Side-chain replacements in a minibinder against a clan AA aspartic protease

The target was a clan AA aspartic protease from a Lentimicrobiaceae bacterium, possibly a single domain of it.

Target sequence: MHRYIEIPINIISIEGDGFHLIAEGLINGKSARFVVDTGASRTVFDKERILDYIDNPEFSEKDGISAGIGGTDISSFIFKLEELSFGELSIKDYQAVAMDLSNVNNSYAMLNIPPVDGVIGGDLLYKHKAVISYKLKKMRLTPKQ

Starting binder: MIEKYDPEQQEWIRKTLKEAEKLGASSPEELRKLAKKKAIQNGYNFISLEVSVVVFMAKRMLKEKAKNQ

Modelled complex:
Amino acid sequence: MHRYIEIPINIISIEGDGFHLIAEGLINGKSARFVVDTGASRTVFDKERILDYIDNPEFSEKDGISAGIGGTDISSFIFKLEELSFGELSIKDYQAVAMDLSNVNNSYAMLNIPPVDGVIGGDLLYKHKAVISYKLKKMRLTPKQ
Amino acid sequence: MIEKYDPEQQEWIRKTLKEAEKLGASSPEELRKLAKKKAIQNGYNFISLEVSVVVFMAKRMLKEKAKNQ
């Protein structure tokens, strides 16, 4: 009855200060790296790096209402992706959020960790009934019917 | 090092480090609590991964100060 896909996750240590989960996907058919973050309310893409995937994105300045939401960066922009995919799961005509992830990627660079193109947040994880297995080092997602 | 981060991030790291030194805090768990406290006190907006950035840098800076003692 339940159809799902599974993708591998790479679990990296940040010098003993916790573990970040890295998953690979495709943005408009091109390989991309994502941090899986159950503590993030929204899936976001790095504003600078997304330019490698989209020729001329039309950024709308974000929801003005996000001002004052603790734990969320209010400097965000809305744009459209033709396709976001993880394994056989494909999300077409995706309304995406961009924000500056340079602080995260600068820390990764200091540790010789390749940069990430985005963060998979709770919106996508909940919608696709994510199951994360540290033991099996994989993430299960259920395509929307 | 710290200068690669934007100014708000630099301020957040420095305030977290100062409080950690005052309290004798050094474990990742302690630093994470202090980082969150400083963000709330100063009205920083952040995603959860940026807390990890602050802890990472505060921990490295504490280690550097310990070497100079």

All structures and binding changes described here were computational predictions, not experimental observations.

Design 1. Asn45Arg left predicted affinity essentially unchanged, and the starting binder remained the reference. In a binder loop, Asn45 had rested against the target's Asp73, whereas arginine lay against neighboring Thr72. The new positive charge formed no salt bridge with the aspartate, so one contact seemed merely to have been traded for another.

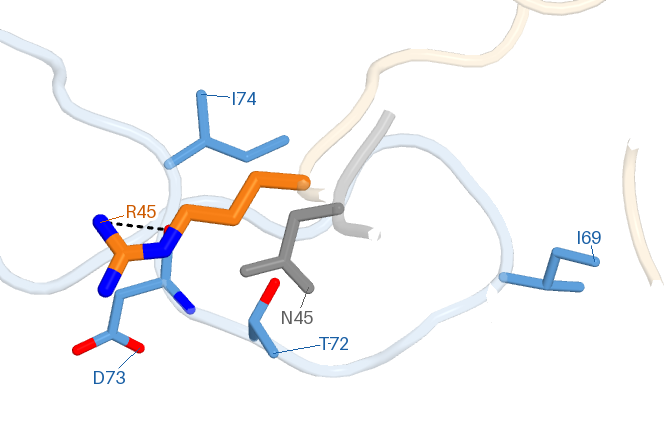
Asn45Arg near target Ile69, Thr72, Asp73 and Ile74, with the old side chain in gray, the new one in orange and target residues in blue. The close-ups each come from a single predicted structure, whose polar contacts are dashed; the discussion ignores those that don't recur across predictions.

Design 2. Tyr5Gln weakened the modelled interaction and was not kept. From the binder's N-terminal loop, Tyr5 had covered Asn103, Asn106 and Met110 of a target helix and hydrogen-bonded to Ser107. The variant could not be placed reliably, but polar glutamine was plausibly a poor substitute for the nonpolar surface that the ring offered Met110.

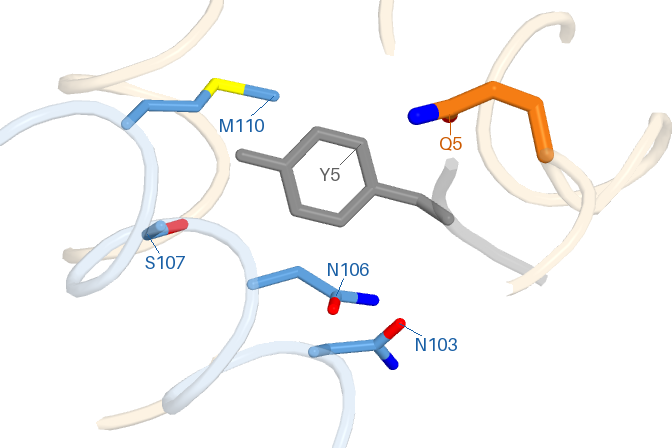
Tyr5Gln laid onto the earlier design's pose, with target Asn103, Asn106, Ser107 and Met110.

Design 3. Arg32Ser with Arg60Phe scored below the reference and was dropped. Arg32, in the binder's second helix, had only grazed the target's Asp17, while Arg60, in the third, had formed a salt bridge with Glu15. Removing two positive charges beside this acidic loop was a likely cost, although the new pose was uncertain and the two effects could not be separated.

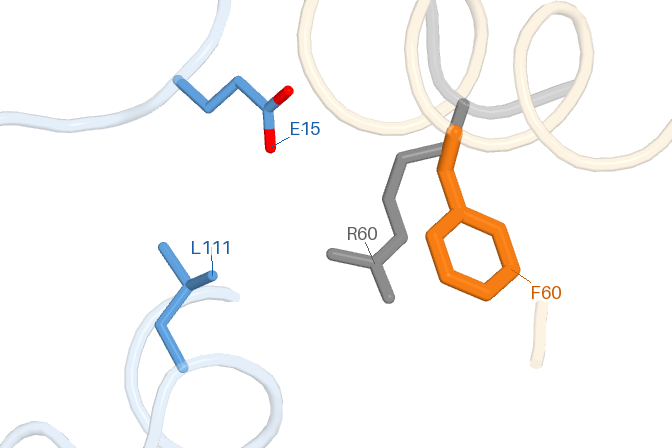
Arg60Phe with target Glu15 and Leu111.

Design 4. Gln9Met raised predicted affinity and gave a new reference. Methionine, in the binder's first helix, stayed against the target's Asn103 but gave up glutamine's hydrogen bond to it. Elsewhere, binder Ala39 met target Ile69, and Tyr44 and Asn45 gained hydrogen bonds to the target backbone at Gly70 and Ile74. Binder Ser48 lost its bond to target Asp37, and Leu49 its contact with Val119. The benefit may have come from this broader resettling rather than from the local contact.

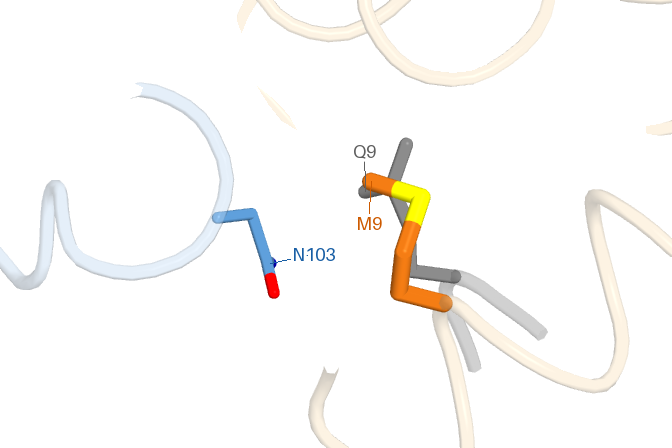
Gln9Met beside target Asn103.

Design 5. With Asp6Ser the modelled interaction grew stronger, and this design became the reference. Asp6, in the N-terminal loop, had hydrogen-bonded to the target's Asn103 through both backbone and side chain, but had also lain near the like-charged Asp100. Neutral serine preserved both bonds. Relief of the repulsion probably explained the gain, which came despite the loss of hydrogen bonds from binder Tyr44 and Asn45 to the target backbone.

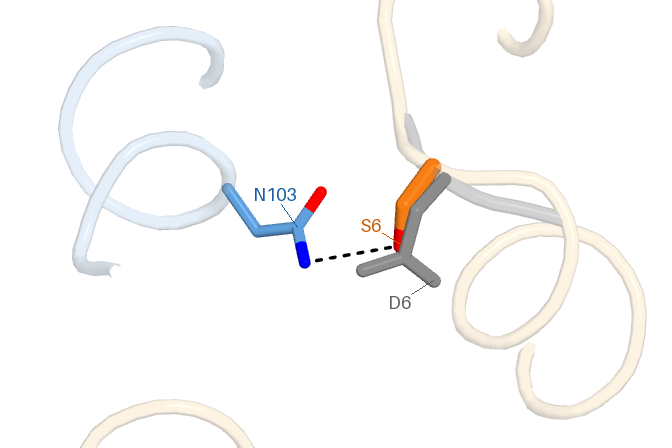
Asp6Ser beside target Asn103.

Design 6. Predicted affinity fell sharply with Phe46Ile, which was rejected. Phe46, in the loop before the binder's third helix, had shared a backbone hydrogen bond with the target's Ile69. Isoleucine made no lasting contact, and binder Ala39 and Val51 also lost Ile69, although Ser48 regained its bond to target Asp37. The β-branched side chain may have altered the binder's loop or core enough to spoil the seat for Ile69.

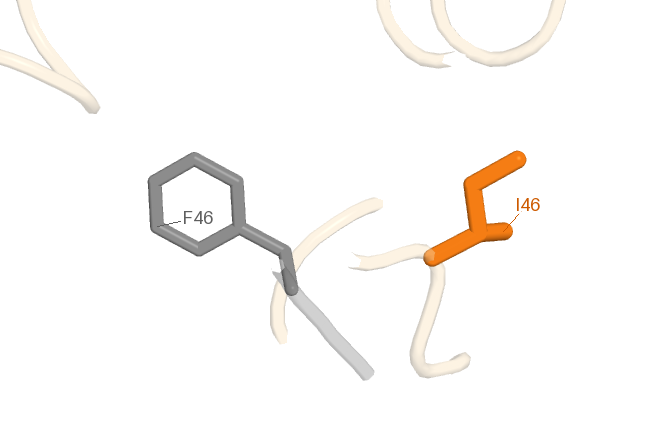
Phe46Ile with the old binder laid onto the new pose and no target residue close enough to be drawn.

Design 7. Pro28Ser was predicted to be harmless but brought no advantage, so the reference stood. Proline, in the second helix, had leaned on the target's Gly16, and serine hydrogen-bonded to that residue's backbone instead. Binder Ser52 meanwhile lost touch with target Asp17. The small polar and nonpolar contacts appeared to be about equivalent here.

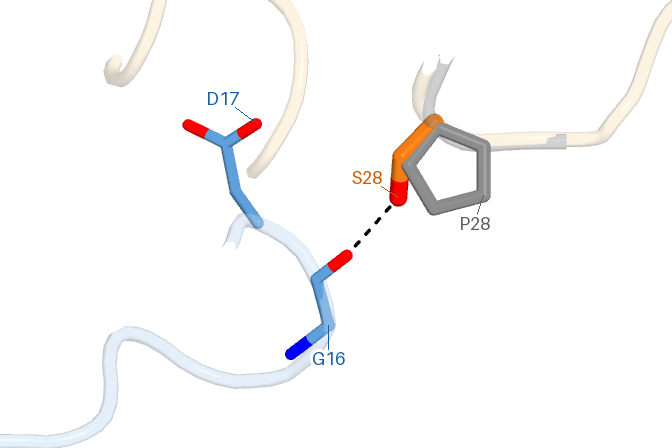
Pro28Ser with target Gly16 and Asp17.

Design 8. Phe56Leu and Ala58Val, both in the third helix, together lowered predicted affinity and were discarded. Phe56 had spanned the target's Glu15, Ser107, Met110 and Leu111, of which leucine reached only Glu15 and Leu111. Among other shifts, binder Val53 lost target Val104. Poorer coverage of the target helix was one plausible cause, but Val58 could also have contributed, even though neither it nor alanine made a stable target contact.

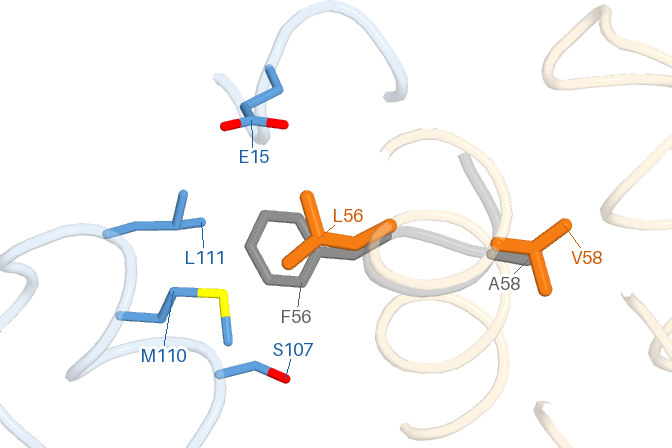
Phe56Leu and Ala58Val, with target Glu15, Ser107, Met110 and Leu111.

Design 9. Asn42Asp combined with Phe56Leu scored far below the reference and was set aside. Asn42, in the second helix, had held no persistent target contact, unlike the extensively engaged Phe56. No dependable pose emerged for the variant, so the loss could not be divided between the added charge and the missing ring.

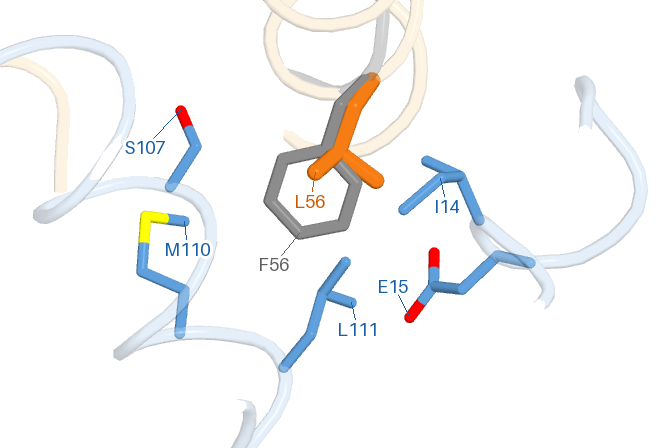
Phe56Leu with target Ile14, Glu15, Ser107, Met110 and Leu111.

Design 10. Glu50Asp was predicted to be harmful and was not adopted. From the third helix, glutamate had brushed the target's Met99, Asp100, Asn103 and Val104, while the shorter aspartate only skimmed the last two. The charge was unchanged, and such faint contacts offered little explanation for the decline.

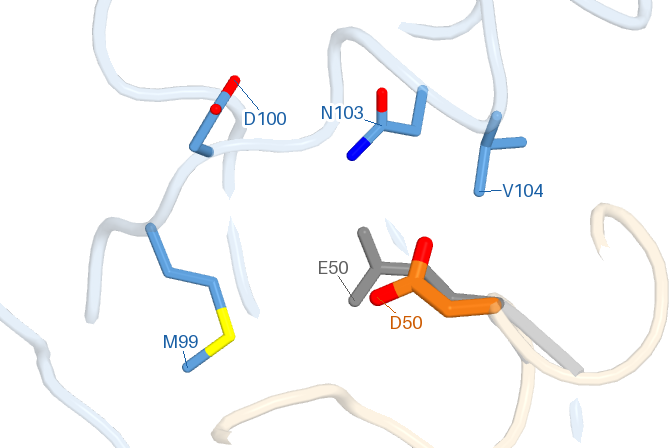
Glu50Asp near target Met99, Asp100, Asn103 and Val104.

Design 11. Lys4Ser made no appreciable difference to the modelled interaction, and lysine was retained. Both residues hydrogen-bonded to the target's Asn106 through the backbone of the binder's N-terminal loop. That bond did not require a particular side chain, which probably accounted for the tolerance.

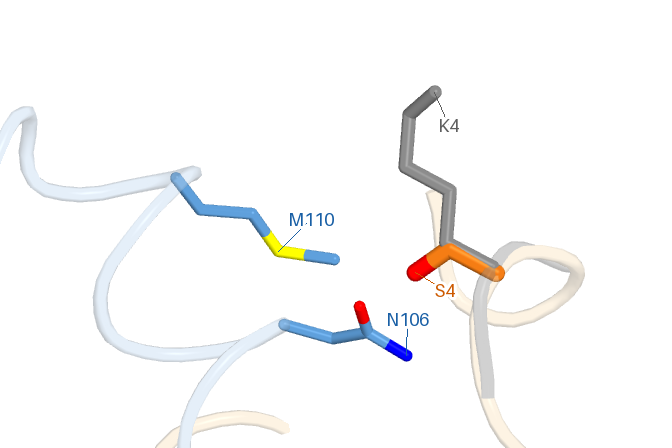
Lys4Ser with target Asn106 and Met110.

Design 12. Leu49Asn caused a large fall in predicted affinity and was rejected. Leu49, early in the third helix, had nestled against the target's Val35 and Val104. The variant's placement was doubtful, but the chemistry suggested a reason: an amide facing two valines would give up bound water without receiving hydrogen bonds from their side chains.

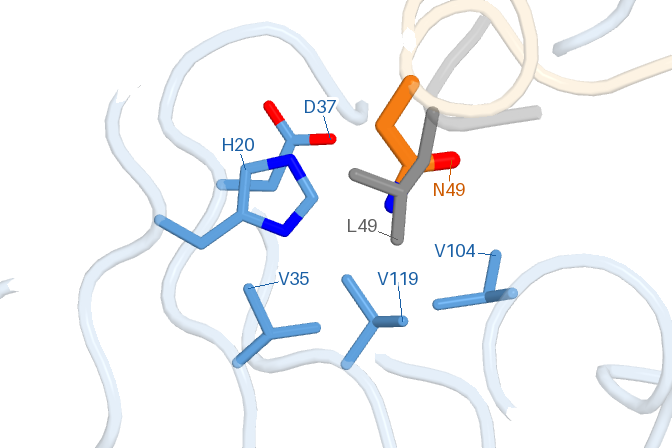
Leu49Asn among target His20, Val35, Asp37, Val104 and Val119.

Design 13. Tyr5Leu together with Glu50Asp strengthened the modelled interaction, and both entered the new reference. Leucine kept the tyrosine's contacts with target Asn103 and Met110, but not those with Asn106 and Ser107. Asp50 again only skimmed target Asn103 and Val104. Among other shifts, binder Val53 reached target Ser107 and Asn45 bonded to the backbone of Ser75, while Arg32 lost a salt bridge to Asp17 and Phe46 its backbone bond to Ile69.

Since Glu50Asp alone had been unfavorable on the same reference, the gain was probably due to Leu5, alone or in concert with Asp50. Taken with design 2, this suggested that nonpolar character mattered more at position 5 than a ring or a hydrogen bond.

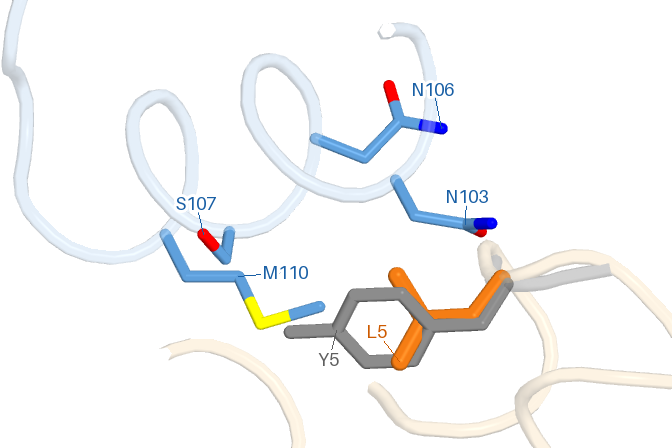
Tyr5Leu with target Asn103, Asn106, Ser107 and Met110.

Design 14. Glu8Asp scored below the reference and was dropped. Neither residue, in the first helix, engaged the target consistently. Binder Arg32 regained its salt bridge to target Asp17, but Lys59 lost its own, Lys36 left target Ile69, and Asn45 lost its bond to Ser75. Aspartate's lower helix propensity may have contributed, as no direct contact explained the result.

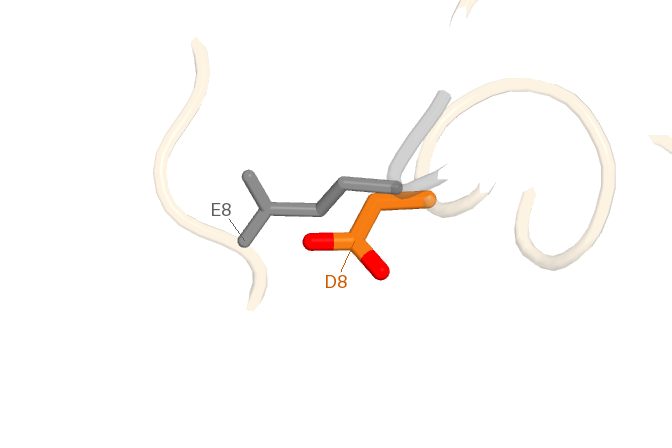
Glu8Asp, with no target residue close enough to be drawn.

Design 15. Ala58Val, this time alone, reduced predicted affinity and was not kept. Position 58 again had no stable target contact, yet binder Trp12, Lys36 and Ala39 all lost the target's Ile69. Contacts gained with target Asp17, Asp37 and Val119 did not compensate. The bulkier valine may have disturbed the binder's helix packing, and Phe56Leu could not be assumed to have caused the loss in design 8.

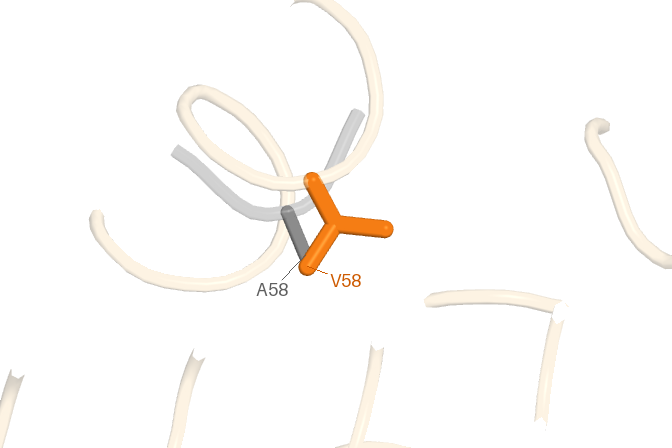
Ala58Val, with no target residue near enough to be shown.

Design 16. Asn42Asp on its own made the modelled interaction much weaker, and the reference was unchanged. Asn42 had no regular partner on the target and the variant's pose was unreliable, so contacts did not explain the loss. The added charge may have been poorly accommodated near the target's glycine-rich loop. This replacement might also have sufficed to cause the fall in design 9.

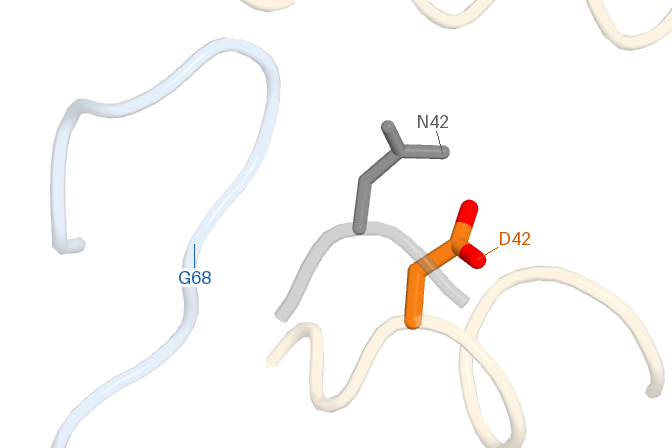
Asn42Asp near target Gly68.

Design 17. The pair Pro28Ser and Asn42Asp was predicted to be very harmful and was discarded. Serine exchanged proline's contact with target Asp17 for a hydrogen bond to the Gly16 backbone, and Asp42 made no sustained contact. Among other changes, binder Trp12 and Ala39 lost target Ile69, although Phe46 met it. Given the earlier results for each replacement alone, Asp42 was the likely cause.

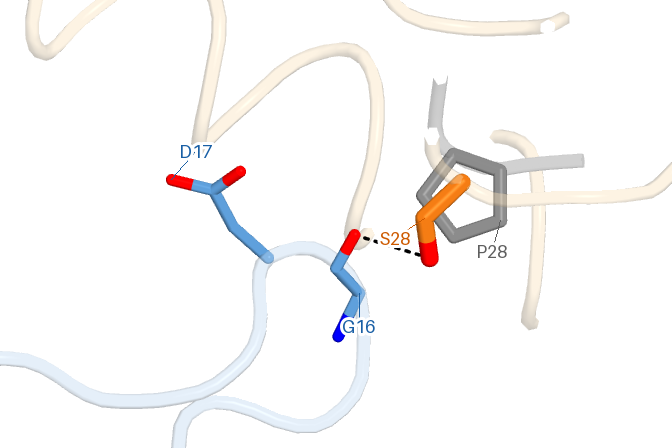
Pro28Ser beside target Gly16 and Asp17.

The best binder overall was design 13, which carried Tyr5Leu, Asp6Ser, Gln9Met and Glu50Asp. It scored far above the starting binder, and its interface was modelled with confidence.

Final binder: MIEKLSPEMQEWIRKTLKEAEKLGASSPEELRKLAKKKAIQNGYNFISLDVSVVVFMAKRMLKEKAKNQ

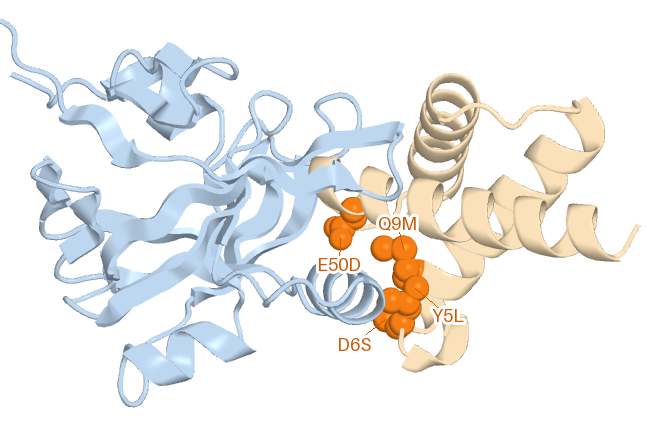
The final complex, with the target in pale blue, the binder in pale orange and the side chains that differ from the start as orange spheres.

For this target, the predictions favored nonpolar side chains at the main contacts: binder Leu49 against target Val35 and Val104, and Leu5 and Met9 along the target helix bearing Asn103 and Met110. Phe56 covered Met110 and Leu111, although its replacement was never tested alone. Position 6 did best with a neutral residue that hydrogen-bonded to target Asn103 without repelling Asp100. Binder Lys59 and Arg60 supplied positive charges opposite the target's Asp17 and Glu15.

The predictions also favored preserving the seat that binder Trp12, Lys36, Ala39 and Val51 made for target Ile69, which was eroded in several lower-scoring designs. Phe46, Asn42, Ala58 and Glu8 were best left alone despite making little direct contact, while positions 4, 28 and 45 tolerated the replacements tried. The clearest things to avoid were a polar amide at position 49 or 5, aspartate at 42, and β-branched side chains at 46 and 58.